Side-chain replacements in a minibinder against a DUF397 domain-containing protein

The binder covered a surface of strands, a helix and adjoining loops on its target, a DUF397 domain-containing protein from Actinomycetes. Aromatic and aliphatic side chains lay there beside acidic loop residues and exposed backbone. The starting binder, a helical chain of 94 residues, met this surface mainly with its third and fourth helices.

Target sequence: MMSPNRPELTAFTNWHKATVSADDNACVEVATDATGWTAVRDSTDPTGPVLMFTPKEWSAFLDGARKGEFNL

Starting binder sequence: GIEELARLLERRVRERESYESIERVIRRIAREPRRFEHVFPGEVAEIRFVLKVLLSAVGSGDDEQARNALALLRQLLARHRRGVRRYLRAVASQ

Backbone model:
């Protein structure tokens, strides 16, 4: 089954602060659309660049971060 | 520094350089994690996440995501840099 094209930005309406590392210095917001995509943006710039992930991509990034696979 | 690496990554993404070339730059950043954390306390996790997104997007040929990840990375670096400058200025005036 093929993934759909990226949703329109207006499909993301439930923006809330989150950290990808679970620390208290949240600098990004996340939102989901009706089909399960996750969007991420700078919490101080709602008009700025937005990253979008399928549910599978988002789950993979969270799993990799927990396991330390992307230690920089 | 980190700003120089961000500019290098932006140029290589804009010029559609190979995944291998961009990965080499990412690996250099990864070899100096304490220098990275020294410059960007408190935002290192978000910066690392966006770097992972950039690497994945370049590897899959997702040019739109790569451009957005690089733009977000530049925003985070700029914000963090201003905070560090403000802190150092405050310390110097004591």
């Amino acid at each position: 089954m093929m993934s759909p094209n990226r949703p329109e930005l207006t499909a993301f309406t439930n923006w809330h602060k989150a950290t990808v590392s679970a620390d208290d210095n949240a600098c990004v917001e996340v939102a989901t659309d009706a089909t399960g995509w996750t969007a991420v943006r700078d919490s101080t710039d709602p008009t700025g660049p937005v990253l979008m992930f399928t549910p599978k991509e988002w789950s993979a990034f969270l799993d990799g971060a927990r396991k330390g696979e992307f230690n920089l | 520094g980190i700003e120089e690496l961000a500019r290098l990554l932006e140029r290589r993404v804009r010029e559609r350089e190979s995944y291998e070339s961009i990965e080499r730059v990412i690996r250099r950043i990864a070899r100096e994690p304490r220098r990275f954390e020294h410059v960007f306390p408190g935002e290192v996790a978000e910066i690392r996440f966006v770097l992972k997104v950039l690497l994945s997007a370049v590897g899959s040929g997702d040019d739109e995501q790569a451009r957005n990840a690089l733009a977000l990375l530049r925003q985070l670096l700029a914000r963090h840099r201003r905070g560090v400058r403000r802190y150092l200025r405050a310390v110097a005036s004591q």

All structures and binding changes were predicted by computation, and none was confirmed by measurement. Each candidate was built from, and compared with, the best design up to that point, called the reference. All replacements were in the binder.

1. Owing to Phe49 to Glu and Asn68 to Ile, the complex was predicted to weaken greatly, and it could not be modelled reliably. Phe49, in helix 3, had rested against target Val20, Phe53, Trp58 and Phe61, while Asn68, in helix 4, had hydrogen-bonded to the backbone of target Val50. A carboxylate probably suited that hydrophobic patch poorly, and an isoleucine side chain cannot form hydrogen bonds.

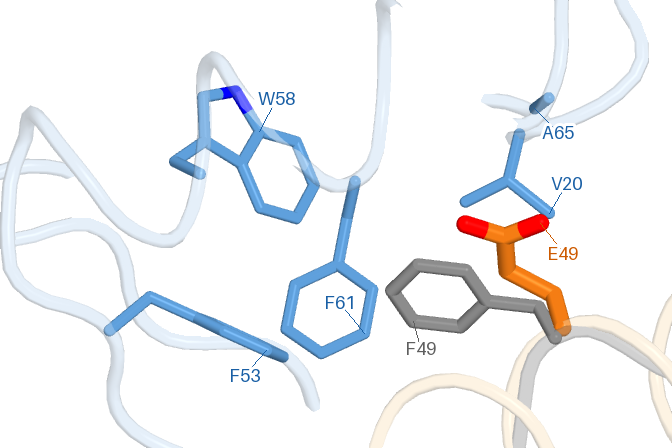
Phe49 to Glu, overlaid on the earlier pose near target Val20, Phe53, Trp58 and Phe61, with the old side chain gray, the new one orange and target residues blue. Only one of the repeated predictions is pictured each time, with dashes for its possible hydrogen bonds; the text counts only contacts that most of the models share.

2. The variant with Leu51 to Tyr, Gln65 to Tyr and Leu72 to Lys was predicted to bind far less tightly than the reference. Its placement was uncertain. Binder Leu51 had touched target Leu72, and binder Leu72 had touched target Asp42 and Leu51. Gln65 had lain against target Leu51 and hydrogen-bonded to the Met52 backbone. Added bulk or a partly buried charge could each have been responsible.

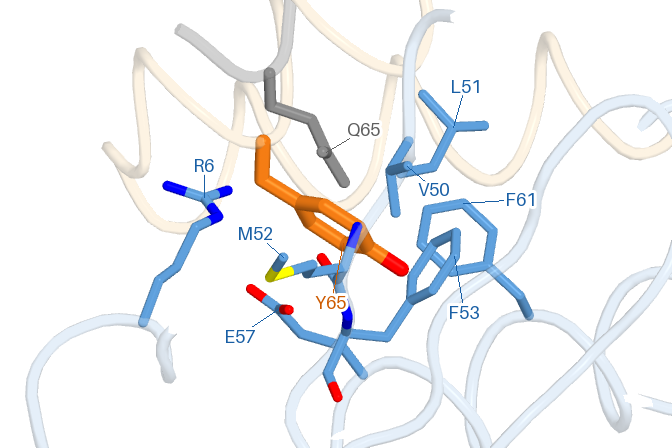
Gln65 to Tyr, overlaid on the earlier pose near target Leu51, Met52 and Phe53.

3. Introduced together, Ala30 to Trp, Glu43 to Tyr and Gln65 to Asp lowered the predicted affinity. No dependable arrangement emerged. Ala30, in helix 2, had grazed target Leu72, and Glu43 had contacted target Cys27. An aspartate side chain normally cannot donate a hydrogen bond, which may have mattered beside the target's Met52 backbone, although the new rings could also have interfered.

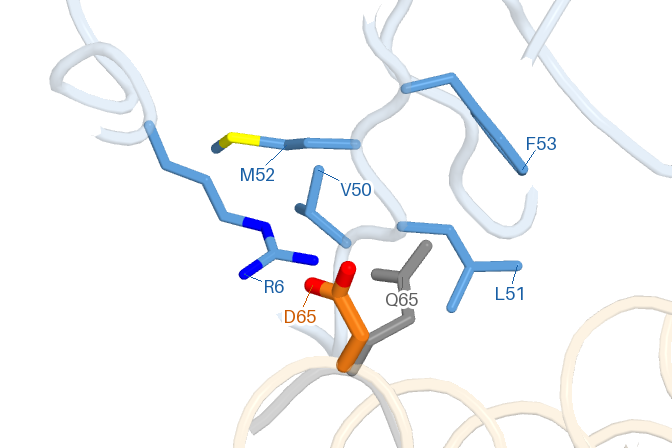
Gln65 to Asp, overlaid on the earlier pose near target Val50, Leu51 and Met52.

4. The form with Glu46 to Phe and Gln75 to Lys was predicted to grip the target more tightly, and became the reference. Glu46 had contacted target Cys27 and Val28; Phe46 offered Val28 a nonpolar ring. Lys75 exchanged the glutamine's hydrogen bonds to target Asp42 and Asp45 for a salt bridge with Asp45. Better matching of nonpolar surface, charge or both apparently outweighed the contacts lost between binder Glu43 and target Cys27 and between binder Leu72 and target Asp42.

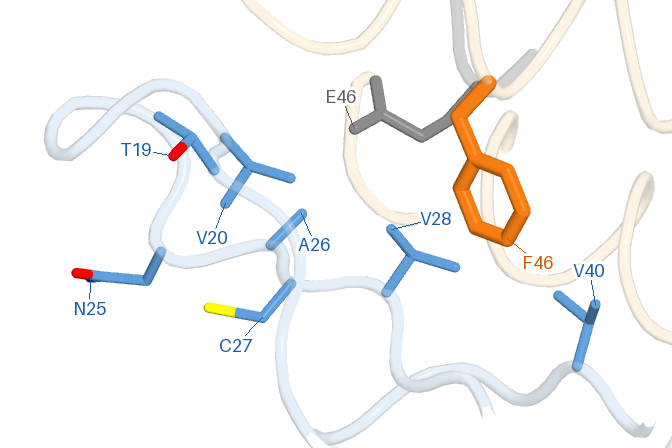
Glu46 to Phe, with target Val20, Cys27, Val28 and Val40.

5. Once Arg48 to Trp and Ala69 to Arg were made, the binder was expected to hold the target far more loosely than the reference did. Its position could not be established. Arg48 had only brushed target Phe70, and Ala69 target Leu51, so lost contacts explained little. The bulkier side chains may have lacked room.

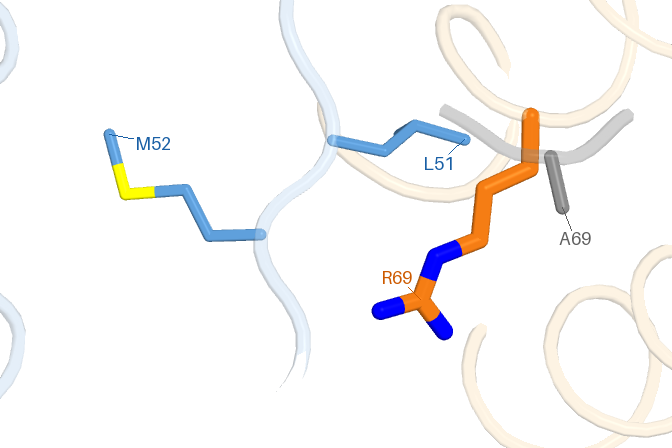
Ala69 to Arg, with target Leu51 and Met52.

6. With Lys52 to Arg and Lys75 to Val, predicted binding fell steeply, and the model of the complex was unreliable. Lys52 had lain along target Phe61 and Leu72 and hydrogen-bonded to the Gly64 backbone. Arginine kept the charge but changed its shape, whereas valine could not preserve the salt bridge from Lys75 to target Asp45. Losing that bridge was a plausible cause, though it was not tested alone.

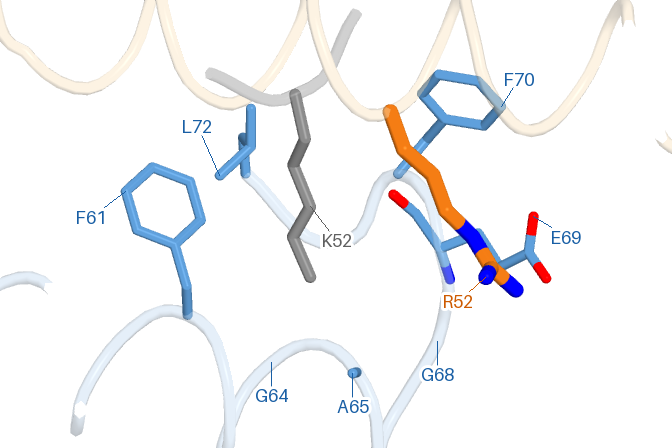
Lys52 to Arg, overlaid on the earlier pose near target Phe61, Gly64, Phe70 and Leu72.

7. Owing to Ile26 to Ser and Gln65 to Asn, the complex was predicted to strengthen, and this candidate became the reference. Neither residue at position 26 made steady contact with the target. Asn65 kept the hydrogen bond to the target's Met52 backbone but no longer touched Leu51, and binder Lys75 lost its close packing with target Asp45. The contacts did not explain the gain, although a shorter amide might form the same bond at less cost in flexibility.

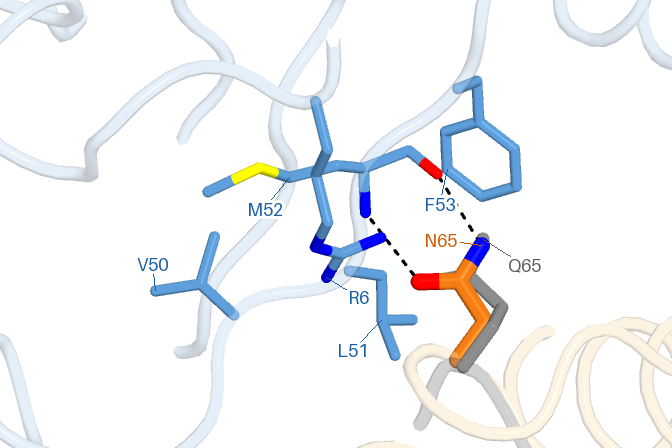
Gln65 to Asn, with target Val50, Leu51 and Met52.

8. The variant with Glu37 to Gln and Asn65 to Gln was predicted to bind less tightly than the reference. Position 37 stayed clear of the target. Gln65 regained its contact with target Leu51 and kept the Met52 hydrogen bond, and binder Phe49 reached target Phe70. The added contacts did not account for the decline. Candidates 7 and 8 together suggested a preference for asparagine, though each carried a second replacement.

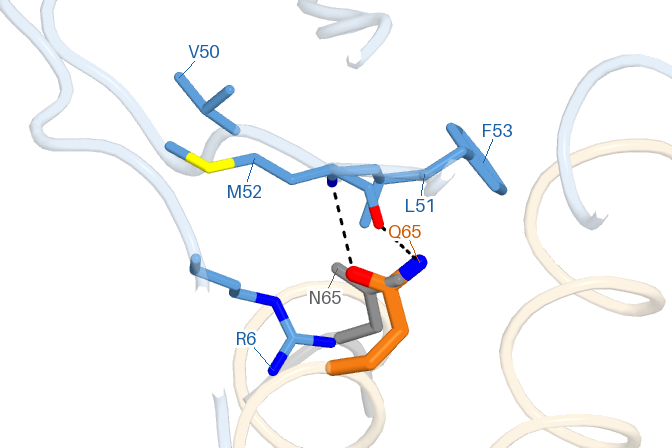
Asn65 to Gln, with target Val50, Leu51 and Met52.

9. Introduced into the binder, Phe49 to Glu and Ser56 to Arg severely compromised the predicted affinity. The candidate had no well-defined position on the target. Phe49 had rested on target Phe53, and Ser56 had just reached target Phe61. Both replacements brought charge to an aromatic patch. As in candidate 1, burial of Glu49 was a likely penalty, with Arg56 possibly adding to it.

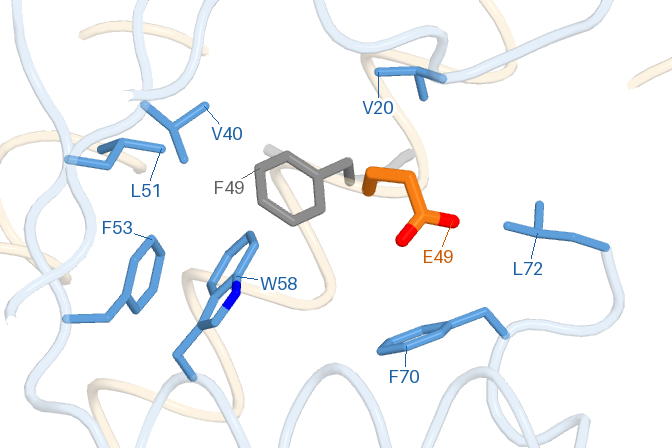
Phe49 to Glu, overlaid on the earlier pose near target Phe53, Trp58 and Phe70.

10. The form with Arg48 to Gln and Glu64 to Tyr was predicted to grip the target more tightly, and became the reference. Gln48 lay against target Phe70, where arginine had hydrogen-bonded to the backbone. Tyr64 gave up the glutamate's salt bridge with target Arg6 but stayed against that residue, reached Met52 and hydrogen-bonded to the Val50 backbone. Binder Phe49 also gained target Phe61. Tyrosine's combination of ring and hydroxyl probably suited this mixed surface, though Gln48 may have shared the credit.

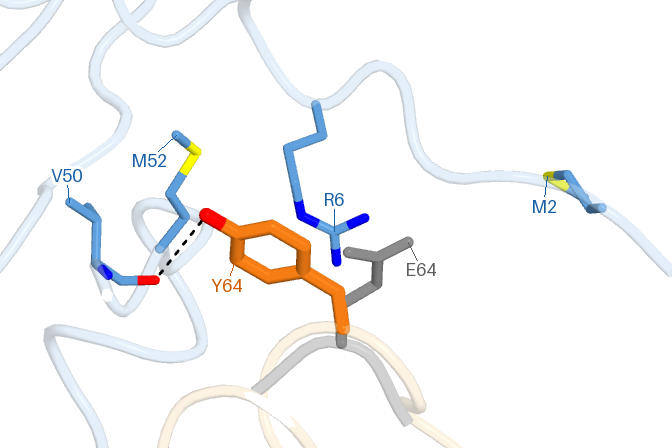
Glu64 to Tyr, with target Arg6, Val50 and Met52.

11. Once Glu43 to Gln and Phe46 to Ala were made, the binder was expected to hold the target more loosely than the reference did. Gln43 kept the contact with target Cys27. Phe46 had covered target Cys27, Val28 and Asp42, whereas alanine only grazed Val28. Removal of the ring was the likelier cause, and new contacts from binder Lys52 to target Leu72 and from binder Tyr64 to target Leu51 did not compensate.

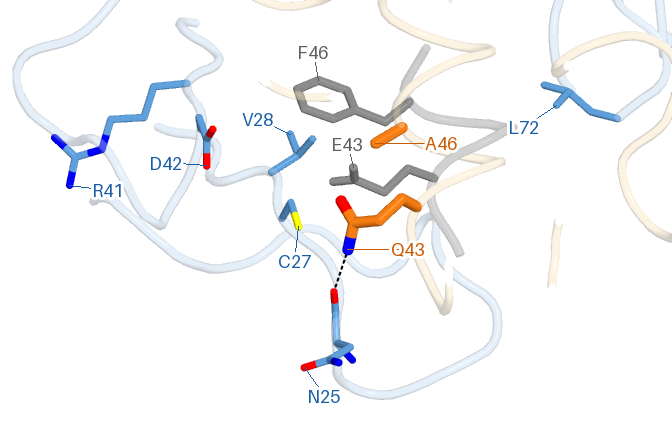
Phe46 to Ala and Glu43 to Gln, with target Cys27, Val28 and Asp42.

12. With Tyr64 to Leu and Leu72 to Trp, predicted binding dropped sharply. Leu64 kept target Arg6 but lost Met52 and the Val50 hydrogen bond. Binder Leu72 had sat against target Pro49 and Leu51; tryptophan reached Val40, Arg41, Asp42 and Leu51, and hydrogen-bonded to Asp42. The binder moved, however, separating its Phe49 from target Phe53 and its Lys75 from target Pro49. The large ring may have won its contacts by displacing the rest of the interface.

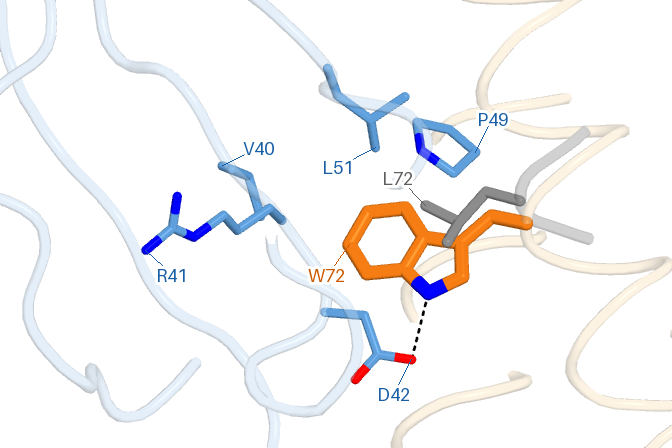
Leu72 to Trp, with target Val40, Arg41, Asp42, Pro49 and Leu51.

13. Owing to Leu72 to Ser and Lys75 to Leu, the complex was predicted to weaken greatly. Ser72 lost target Leu51 and scarcely reached Pro49. Leu75 still touched target Pro49 but had no salt bridge with Asp45. Binder Glu43 also came near the like charge of target Asp42. These changes probably outweighed new contacts from binder Lys52 to target Leu72 and from binder Asn65 to target Leu51.

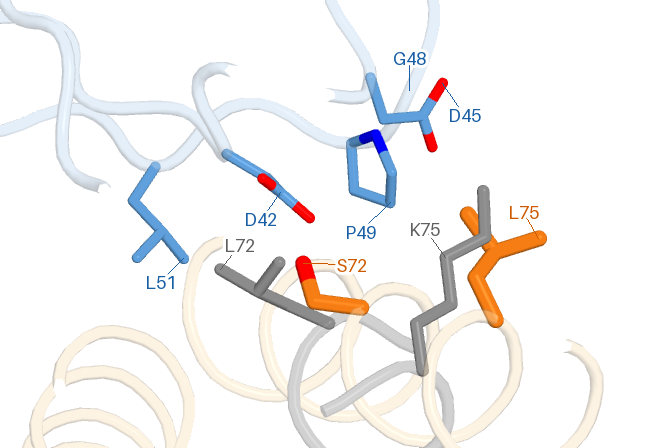
Lys75 to Leu and Leu72 to Ser, with target Asp42, Asp45, Pro49 and Leu51.

14. The variant with Phe46 to Leu, Gln48 to Leu and Lys52 to Trp was predicted to bind less tightly than the reference. Leu46, like alanine earlier, lost target Cys27 and Asp42 and only brushed Val28. Positions 48 and 52 both left target Phe70, Leu48 for Leu72 and Trp52 for Phe61 and Gly64. Hydrophobicity alone therefore seemed insufficient at these positions.

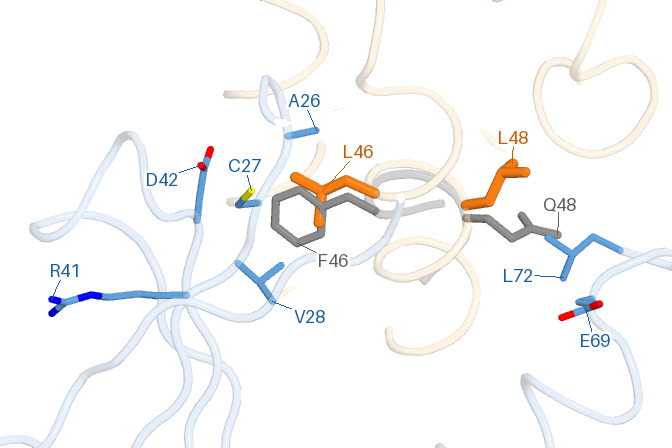
Phe46 to Leu and Gln48 to Leu, with target Cys27, Val28, Asp42 and Leu72.

15. Introduced together, Pro33 to Ala, Pro41 to Ser and Lys52 to Ile improved the predicted affinity, and this candidate became the reference. Lys52 had contacted target Phe70; Ile52 fitted against Phe61, Phe70 and Leu72. Target Leu72 also gained contacts with binder Ala30 and Leu51, and a backbone hydrogen bond from binder Arg34. Positions 33 and 41 had no lasting target contact before or after, but removing prolines from helices 2 and 3 may have helped indirectly, so isoleucine could not be credited alone.

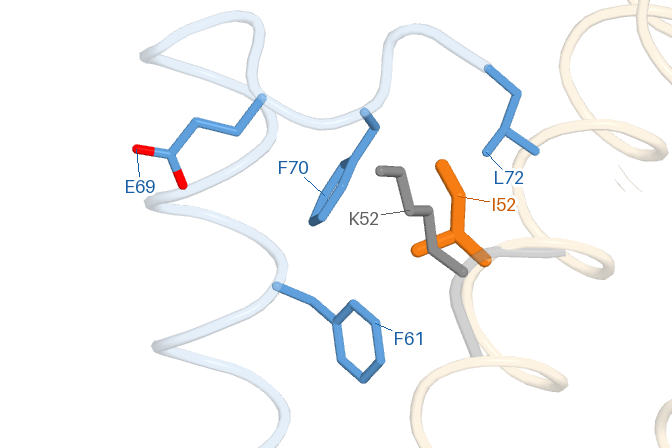
Lys52 to Ile, with target Phe61, Phe70 and Leu72.

16. The form with Ile52 to Leu and Asn65 to Val was predicted to grip the target far less tightly, and its placement was doubtful. Leucine kept isoleucine's size but branched differently beside target Phe61, Phe70 and Leu72. Valine lacked the amide that presumably made the hydrogen bond to the target's Met52 backbone. That was the larger chemical change, but the two effects were not separated.

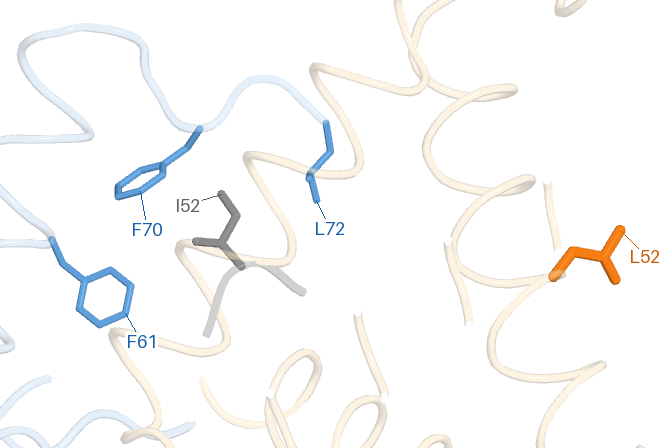
Ile52 to Leu, overlaid on the earlier pose near target Phe61, Phe70 and Leu72.

17. Once Asn65 to Phe and Leu72 to Asn were made, the binder was expected to hold the target far more loosely than the reference did. Phe65 traded the Met52 backbone bond for contacts with target Phe53 and Glu57. Asn72 stayed against target Pro49 and Leu51 and hydrogen-bonded to the Val50 backbone. The binder was repositioned: its Phe46 left target Cys27 for Val40 and Arg41, its Phe49 left target Trp58 for Val40, and its Arg34 lost the bond to target Leu72. The new contacts apparently could not replace the original fit.

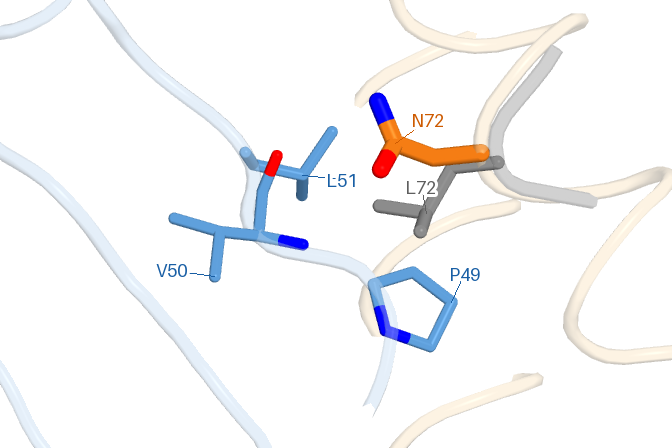
Leu72 to Asn, with the old binder overlaid on the new pose near target Pro49, Val50 and Leu51.

Candidate 15 was the best design overall. It was predicted to bind far better than the starting binder, and its interface was modelled with confidence. It carried Phe46 and Lys75 from candidate 4, Ser26 and Asn65 from candidate 7, Gln48 and Tyr64 from candidate 10, and its own Ala33, Ser41 and Ile52.

Final binder sequence: GIEELARLLERRVRERESYESIERVSRRIAREARRFEHVFSGEVAFIQFVLIVLLSAVGSGDDYNARNALALLRKLLARHRRGVRRYLRAVASQ

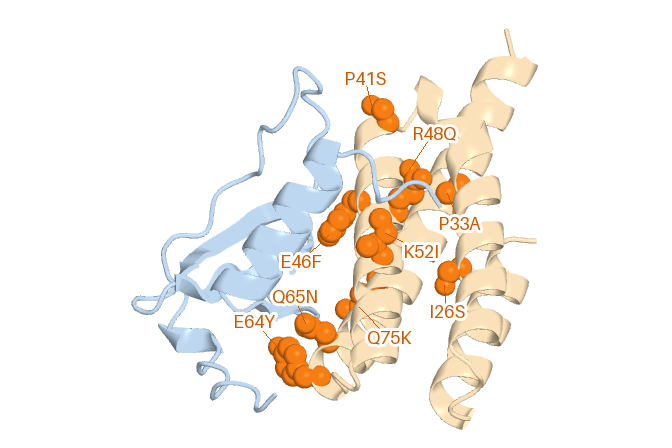
The final complex, with the target pale blue, the binder pale orange and side chains differing from the start as orange spheres.

Because replacements were always made in groups, the preferences at single positions remained inferences. On helix 3, the predictions favored well-fitted nonpolar side chains: Phe46 over target Cys27 and Val28, Phe49 against target Phe53 and Trp58, and Ile52 among target Phe61, Phe70 and Leu72. Binder Val53, never varied, lay against target Leu51, Phe53 and Phe61, while binder Arg27, Ala30, Arg34 and Leu51 gathered around the target's terminal Leu72.

On helix 4, they favored tyrosine at 64 beside target Arg6, Val50 and Met52, a short neutral amide at 65 for the Met52 backbone, and leucine at 72 against target Pro49 and Leu51. Positive charge suited the target's acidic residues, with Lys75 pairing with Asp45 and the unchanged Arg79 with Asp42. The predictions disfavored candidates with an acid at 49, a smaller side chain at 46, no amide at 65, no cation at 75 once it was in place, or a bulky or polar residue at 72, even when the replacement made new contacts of its own.